The target was a nucleotidyl transferase of the AbiEii/AbiGii toxin family from an Acidimicrobiia bacterium, possibly a single domain of it.

Target sequence: MDTADRLERIAAALAERGVNFVVIGGWAVEAQGYQLSYKTEDIDFTPDLGPDNLDRLSQALYDLDAKIRVDDQSLAFNHTGESLGRARVWNLTCDNGDFDLTFHPSGLDGYQQLIKSSHLVSVEVDGRRITFPCADLADIVHSKRTADRAKDNQVLPLLEAQLEQRIRDTTRHLGQNTDLGL

Starting minibinder: PPPFSGFDFNDPNFPDDEDNPFAPRLPFPQVDPQGLLALLRRLMGRSPAVARRAQRLLRRFERWLAAQ

Predicted structure:
């Protein structure tokens, strides 16, 4: 099974427990048809911090047998919705791959902001169609600019060019729609 | 209770000094101590950078134990 196909199983496990989340980072970029300069090796989520949602998140993590990722090792831990919500980030791993829970991505107000501009993506997992939101490219670019990390700075020009092209295409389309046949 | 962070092993400053008010708290109450010690023993045998981070994490764990 391809790494990308395994990673979508993590999103499916969260979705099937009714967890409210937005997928961010490189996986979300690729899932929407944008180009990256690297192959995605993990998947990143921003879950909602509501107590009931955090409880469902904890249940989904037990379904995945998720462990804390430490270098190339894994460390079992006990968690509840409450204890998950006490951290800003969880670096995790499971049999399906590596994933992060980032409640407060740089420059964003988390789930509540991300969900407003998000785009639904569908995947097929074991014959079932699973649908979940991915962050808009503009939010991803903004968050990467704010984080100003070396790894983000390497990919950021490619993402900015694609965002600019999307804006140009929208502007041209609107101009065509308002042009009265001059 | 104060917020804590997970293990961000890709951060070159990880684990930071717990006396730093900006240092992330670690989830030691949530992990099995024997599992953590076995993991740290394995990491001590890796590259010097990984071994240094494992040694700092062990010191943080020992200080946390002493405070219990």
């Amino acid at each position: 099974m391809d790494t990308a196909d395994r990673l979508e199983r993590i999103a499916a496990a969260l979705a099937e427990r009714g967890v409210n989340f937005v997928v961010i980072g490189g996986w979300a970029v690729e899932a929407q048809g944008y180009q990256l300069s690297y192959k995605t090796e993990d998947i990143d989520f921003t879950p909602d911090l509501g107590p009931d949602n955090l409880d469902r998140l904890s249940q989904a993590l037990y379904d995945l047998d998720a462990k804390i990722r430490v270098d190339d090792q894994s460390l079992a831990f006990n968690h509840t919705g409450e204890s998950l919500g006490r951290a800003r980030v969880w670096n995790l791993t499971c049999d399906n791959g590596d994933f992060d829970l980032t409640f407060h991505p740089s420059g964003l107000d988390g789930y509540q902001q991300l969900i407003k501009s998000s785009h639904l993506v569908s995947v097929e997992v074991d014959g079932r169609r699973i649908t979940f939101p991915c962050a808009d490219l503009a939010d991803i670019v903004h968050s990467k600019r704010t984080a100003d990390r070396a790894k983000d700075n390497q990919v950021l020009p490619l993402l900015e060019a694609q965002l600019e092209q999307r804006i140009r295409d929208t502007t041209r389309h609107l101009g065509q729609n308002t042009d009265l046949g001059l | 209770p104060p917020p804590f962070s997970g293990f961000d092993f890709n951060d070159p400053n990880f684990p930071d000094d717990e006396d730093n008010p900006f240092a992330p708290r670690l989830p030691f109450p949530q992990v099995d101590p024997q599992g953590l010690l076995a993991l740290l023993r394995r990491l001590m045998g890796r590259s010097p950078a990984v071994a240094r981070r494992a040694q700092r994490l062990l010191r943080r764990f020992e200080r946390w134990l002493a405070a219990q």

All structures and binding effects described here were computed, not measured.

## Mutant 1: positions 1, 4 and 39

P to T at position 1, F to L at 4 and L to I at 39 — predicted call: no difference. The binder's positions 1 and 4 had both rested against target R86. T1 let go, while L4 kept the packing without the backbone hydrogen bonding. Binder I39 still met target V70 and Q73 and also reached L75, perhaps compensating. The starting design remained the template, the best so far.

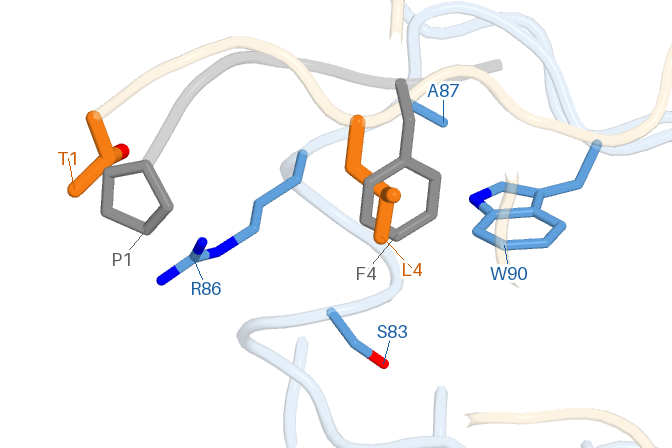
P to T at 1 and F to L at 4 near target R86 and A87, with old side chains gray, new ones orange and target residues blue. Each close-up shows one of several predicted models, with close polar atoms joined by dashes; the discussion ignores those that don't recur across predictions.

## Mutant 2: positions 6 and 29

Were the binder to take on G to N at position 6 and P to D at 29, the predicted result would be improved binding. Its G6 had only grazed the target, whereas N6 packed against target V89. Binder D29 brought a negative charge near target R86, which P29 had not steadily reached. Either could have helped, and both entered the template.

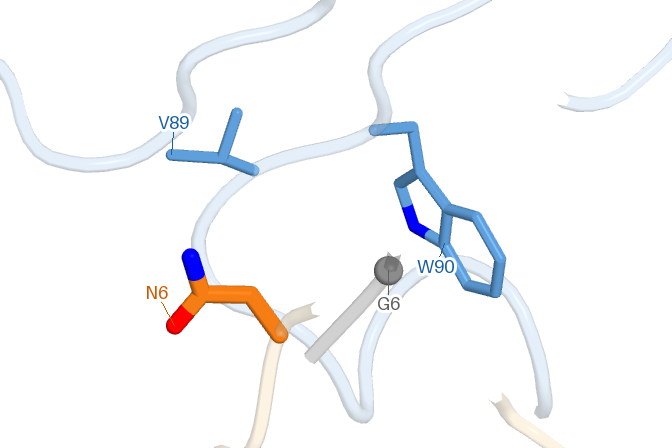
G to N at 6, beside target V89 and W90.

## Mutant 3: positions 42 and 46

With R to A at position 42 and R to M at 46, the modelled grip was far worse. Binder R42 had hydrogen-bonded to target Q73, and R46 had formed a salt bridge with target D72. Neither replacement could supply those bonds, which may explain why no reliable complex emerged.

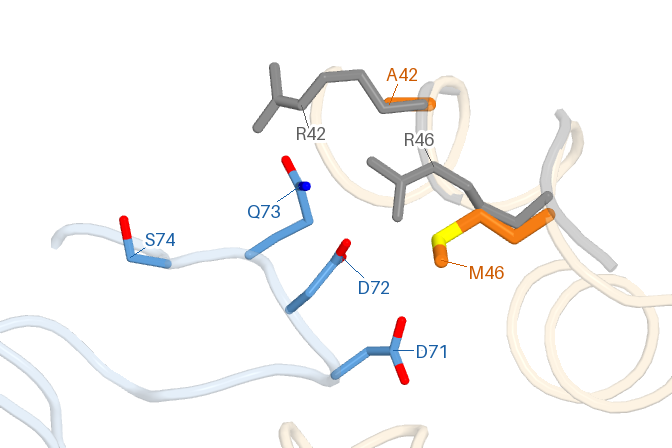
R to A at 42 and R to M at 46, overlaid on the template's pose near target D72 and Q73.

## Mutant 4: positions 4, 6 and 30

F to P at position 4, N to P at 6 and Q to V at 30 — predicted call: far worse. The binder could not be placed reliably. Its F4 and N6 had lain against target R86, A87 and V89, and its Q30 had hydrogen-bonded to target N78 and S83. Prolines may have distorted the loop, and valine lacks glutamine's polar tip.

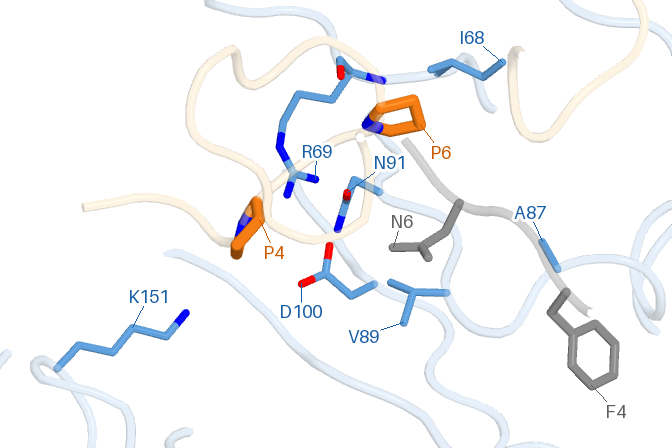
F to P at 4 and N to P at 6, overlaid on the template's pose near target A87 and V89.

## Mutant 5: positions 6 and 9

N to D at position 6 with F to L at 9 left predicted binding about unchanged. Binder D6 gave up target V89 and merely brushed N91, while L9 lost phenylalanine's packing on target V70 and D71. A new hydrogen bond from binder Q30 to the target's N78 backbone may have offset this. The template stayed.

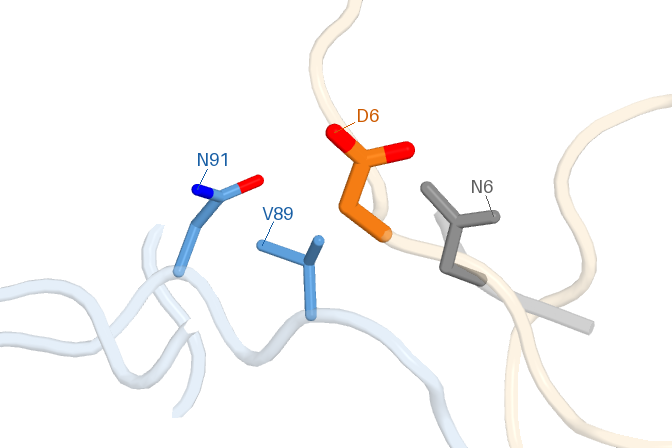
N to D at 6, beside target V89 and N91.

## Mutant 6: positions 30 and 39

With Q to N at position 30 and L to H at 39, the binder was expected to hold far less well. Its placement became uncertain. Asparagine may have been too short to reach target S83 as Q30 had, and histidine put a polar ring where leucine had met target V70, Q73 and L75.

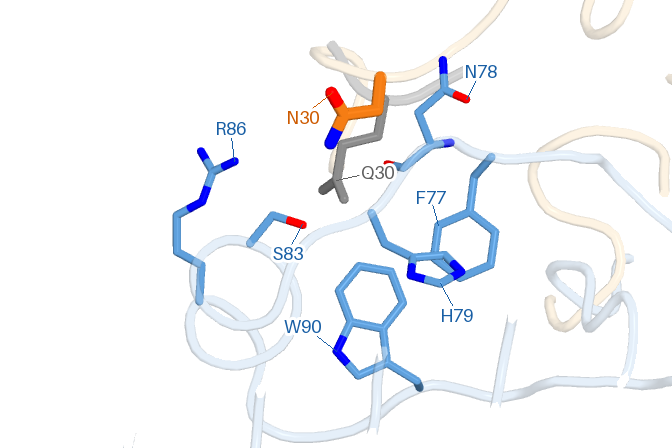
Q to N at 30, overlaid on the template's pose near target N78 and S83.

## Mutant 7: positions 36 and 42

L to K at position 36 and R to Y at 42 — predicted call: far worse. No dependable arrangement was found. Lysine put a charge where binder L36 had covered the hydrophobic target L75, and tyrosine may not have reproduced the hydrogen bond from binder R42 to target Q73.

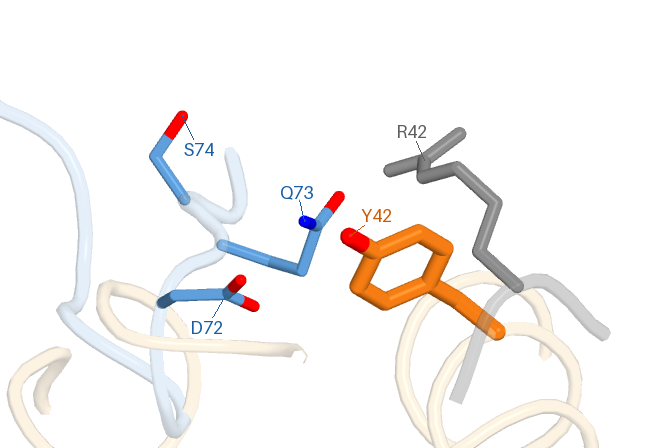
R to Y at 42, overlaid on the template's pose near target Q73.

## Mutant 8: positions 8, 29 and 43

Were the binder to adopt D to E at position 8, D to N at 29 and L to F at 43, a large loss of binding would be expected. The modelled complex was unreliable. Binder D8 and D29 had only skimmed target N91 and R86, whereas L43 had sat against target D71 and Q73. Crowding by phenylalanine was one possible cause, the lost charge near R86 another.

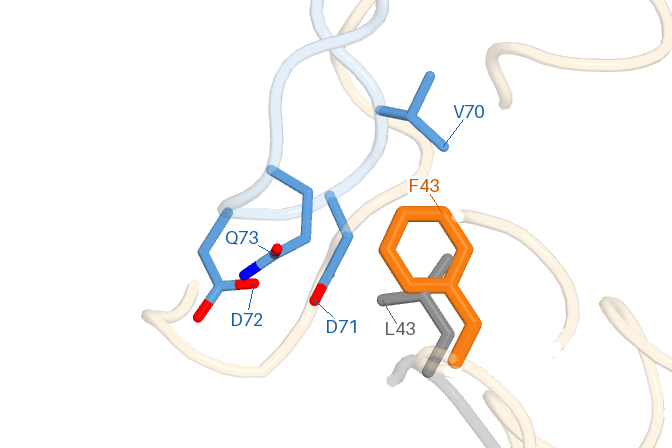
L to F at 43, overlaid on the template's pose near target D71 and Q73.

## Mutant 9: positions 30, 36 and 39

With Q to V at position 30 and L to I at both 36 and 39, the predicted grip was far weaker. No convincing pose remained. Since I39 had been tolerated in mutant 1, suspicion fell on binder V30, unable to offer a side-chain hydrogen bond to target S83, or on I36, branched differently against target L75.

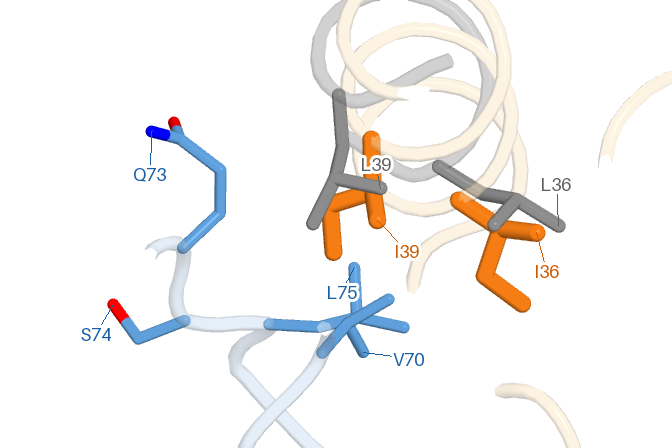
L to I at 36 and 39, overlaid on the template's pose near target V70 and L75.

## Mutant 10: positions 10 and 55

N to S at position 10 and Q to R at 55 — predicted call: better. Binder N10 had scarcely reached target D71, but S10 made a backbone hydrogen bond to it, and binder Q30 gained a bond to the target's N78 backbone. Position 55 made no lasting contact before or after. The added bonds plausibly helped, and both substitutions joined the template.

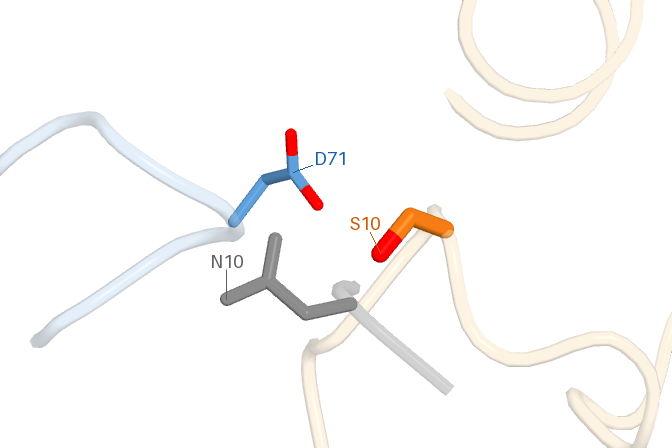
N to S at 10 beside target D71, with the old binder overlaid on the new pose.

## Mutant 11: positions 7, 32 and 39

F to I at position 7, D to P at 32 and L to W at 39 brought a large predicted loss of binding. The binder's position became doubtful. Its F7 had packed on target V70 and paired backbones with D71, while its D32 had only brushed target A76. Isoleucine may have loosened that fit, proline strained the loop, or tryptophan overfilled the space beside target V70, Q73 and L75.

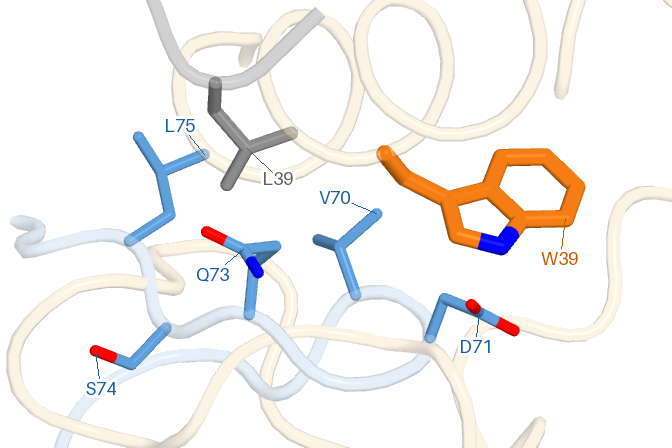
L to W at 39, overlaid on the template's pose near target V70, Q73 and L75.

## Mutant 12: positions 39 and 50

With L to Q at position 39 and V to A at 50, the computed hold was far poorer. No trustworthy pose appeared. Binder V50 had hardly met target D71, so a polar glutamine facing target V70 and L75 seemed the likelier cause, though alanine could have weakened the binder's own packing.

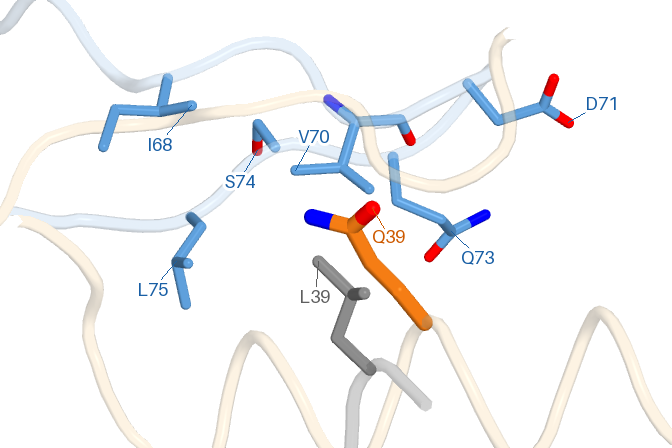
L to Q at 39, overlaid on the template's pose near target V70 and L75.

## Mutant 13: positions 3, 9 and 49

P to L at position 3, F to L at 9 and A to R at 49 — predicted call: better. Binder L3 grazed target R88, like the proline, plus V89 and S106. Unlike in mutant 5, L9 preserved the contacts with target V70 and D71. Position 49 still lacked a steady partner. Elsewhere, binder F7 gained a backbone hydrogen bond to target N91 and binder V31 packed on target F77, possibly explaining the gain. All three substitutions were kept.

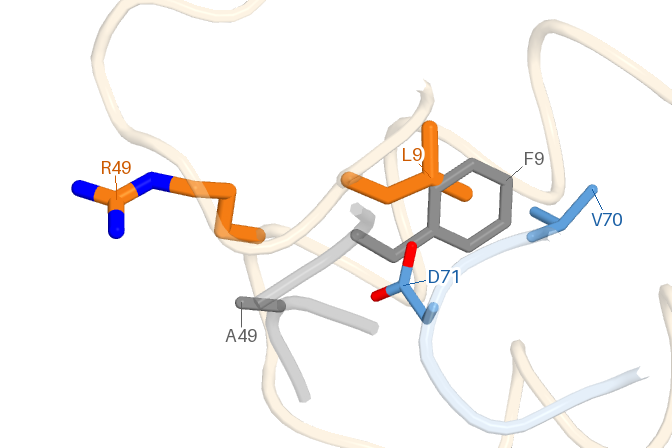
F to L at 9 and A to R at 49, shown with target V70 and D71.

## Mutant 14: positions 26 and 58

Were the binder to take on L to I at position 26 and L to R at 58, its predicted binding would improve. Its L26 had skimmed target I68, V70 and L75, whereas I26 skimmed only L75. Neither residue at 58 engaged the target steadily. The contacts did not explain the gain, but both substitutions were carried forward.

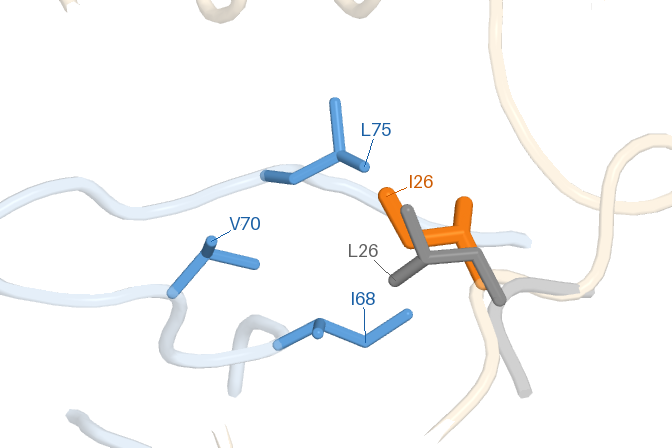
L to I at 26, near target I68, V70 and L75.

## Mutant 15: positions 2 and 7

With P to M at position 2 and F to L at 7, the binder was predicted to grip worse. Its light contact at position 2 moved from target A147 to R88. Binder L7 retained the packing on target V70 and the backbone bonds to D71 and N91, leaving the loss without a clear cause. The template stayed.

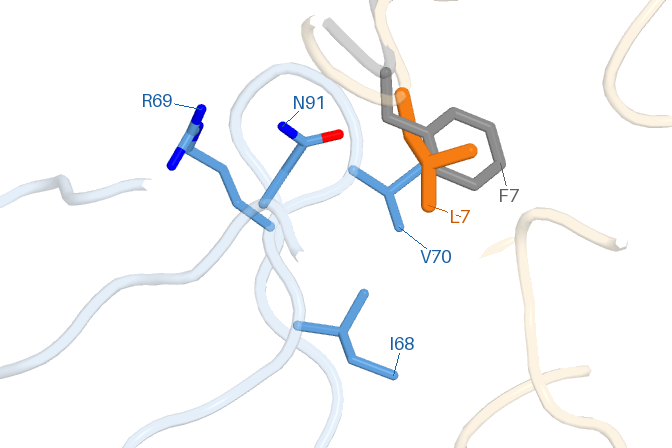
F to L at 7, beside target V70 and N91.

## Mutant 16: positions 22 and 43

F to I at position 22 and L to I at 43 — predicted call: far worse. Binder I22 lost the contact that F22 had made with target R88, while I43 still packed on target Q73. Added packing from binder I26 and L39 did not make up the loss. Aromatic rings stack well against arginine, so position 22 was the likelier, though unproven, cause.

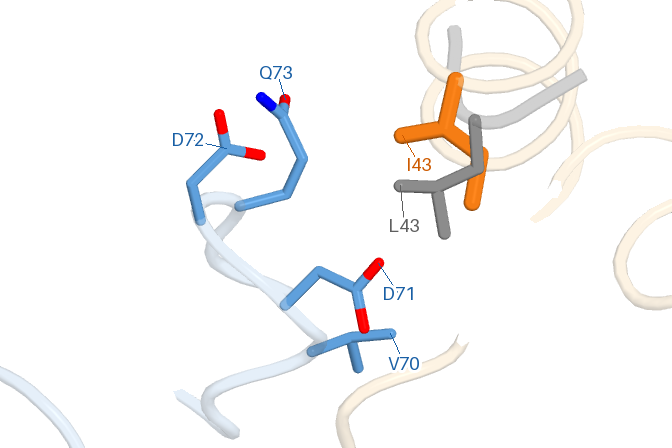
L to I at 43, beside target D71 and Q73.

## What the predictions favored

Mutant 14 was the best design, with a confidently modelled interface and far better predicted binding than the start. It carried N6, D29, S10, R55, L3, L9, R49, I26 and R58.

Final sequence: PPLFSNFDLSDPNFPDDEDNPFAPRIPFDQVDPQGLLALLRRLMGRSPRVARRARRLRRRFERWLAAQ

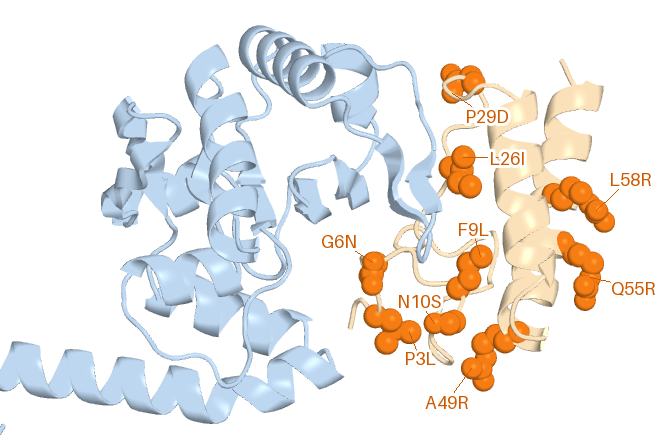
The final complex, with the target pale blue, the binder pale orange and side chains differing from the start as orange spheres.

Substitutions always came in groups, so each position's preference was an inference. The predictions favored hydrophobic binder residues over target V70 and L75: F7, F or L at 9, V31, L36, and L or possibly I at 39. Nearby, binder L43 met target Q73, while binder P27 lay on target I68 and W90, and binder F22 on target R88.

Polar partners completed the interface: binder Q30 for target N78 and S83, D29 for target R86, R42 for target Q73, R46 for target D72, and S5 for target N91 and R149. The binder's backbone at 7 and 9 also bonded to target D71.

The predictions argued against polar or charged residues at binder positions 36 and 39, bulky rings at 39 and 43, prolines at 4, 6 and 32, and replacing F7, F22, Q30, R42 or R46.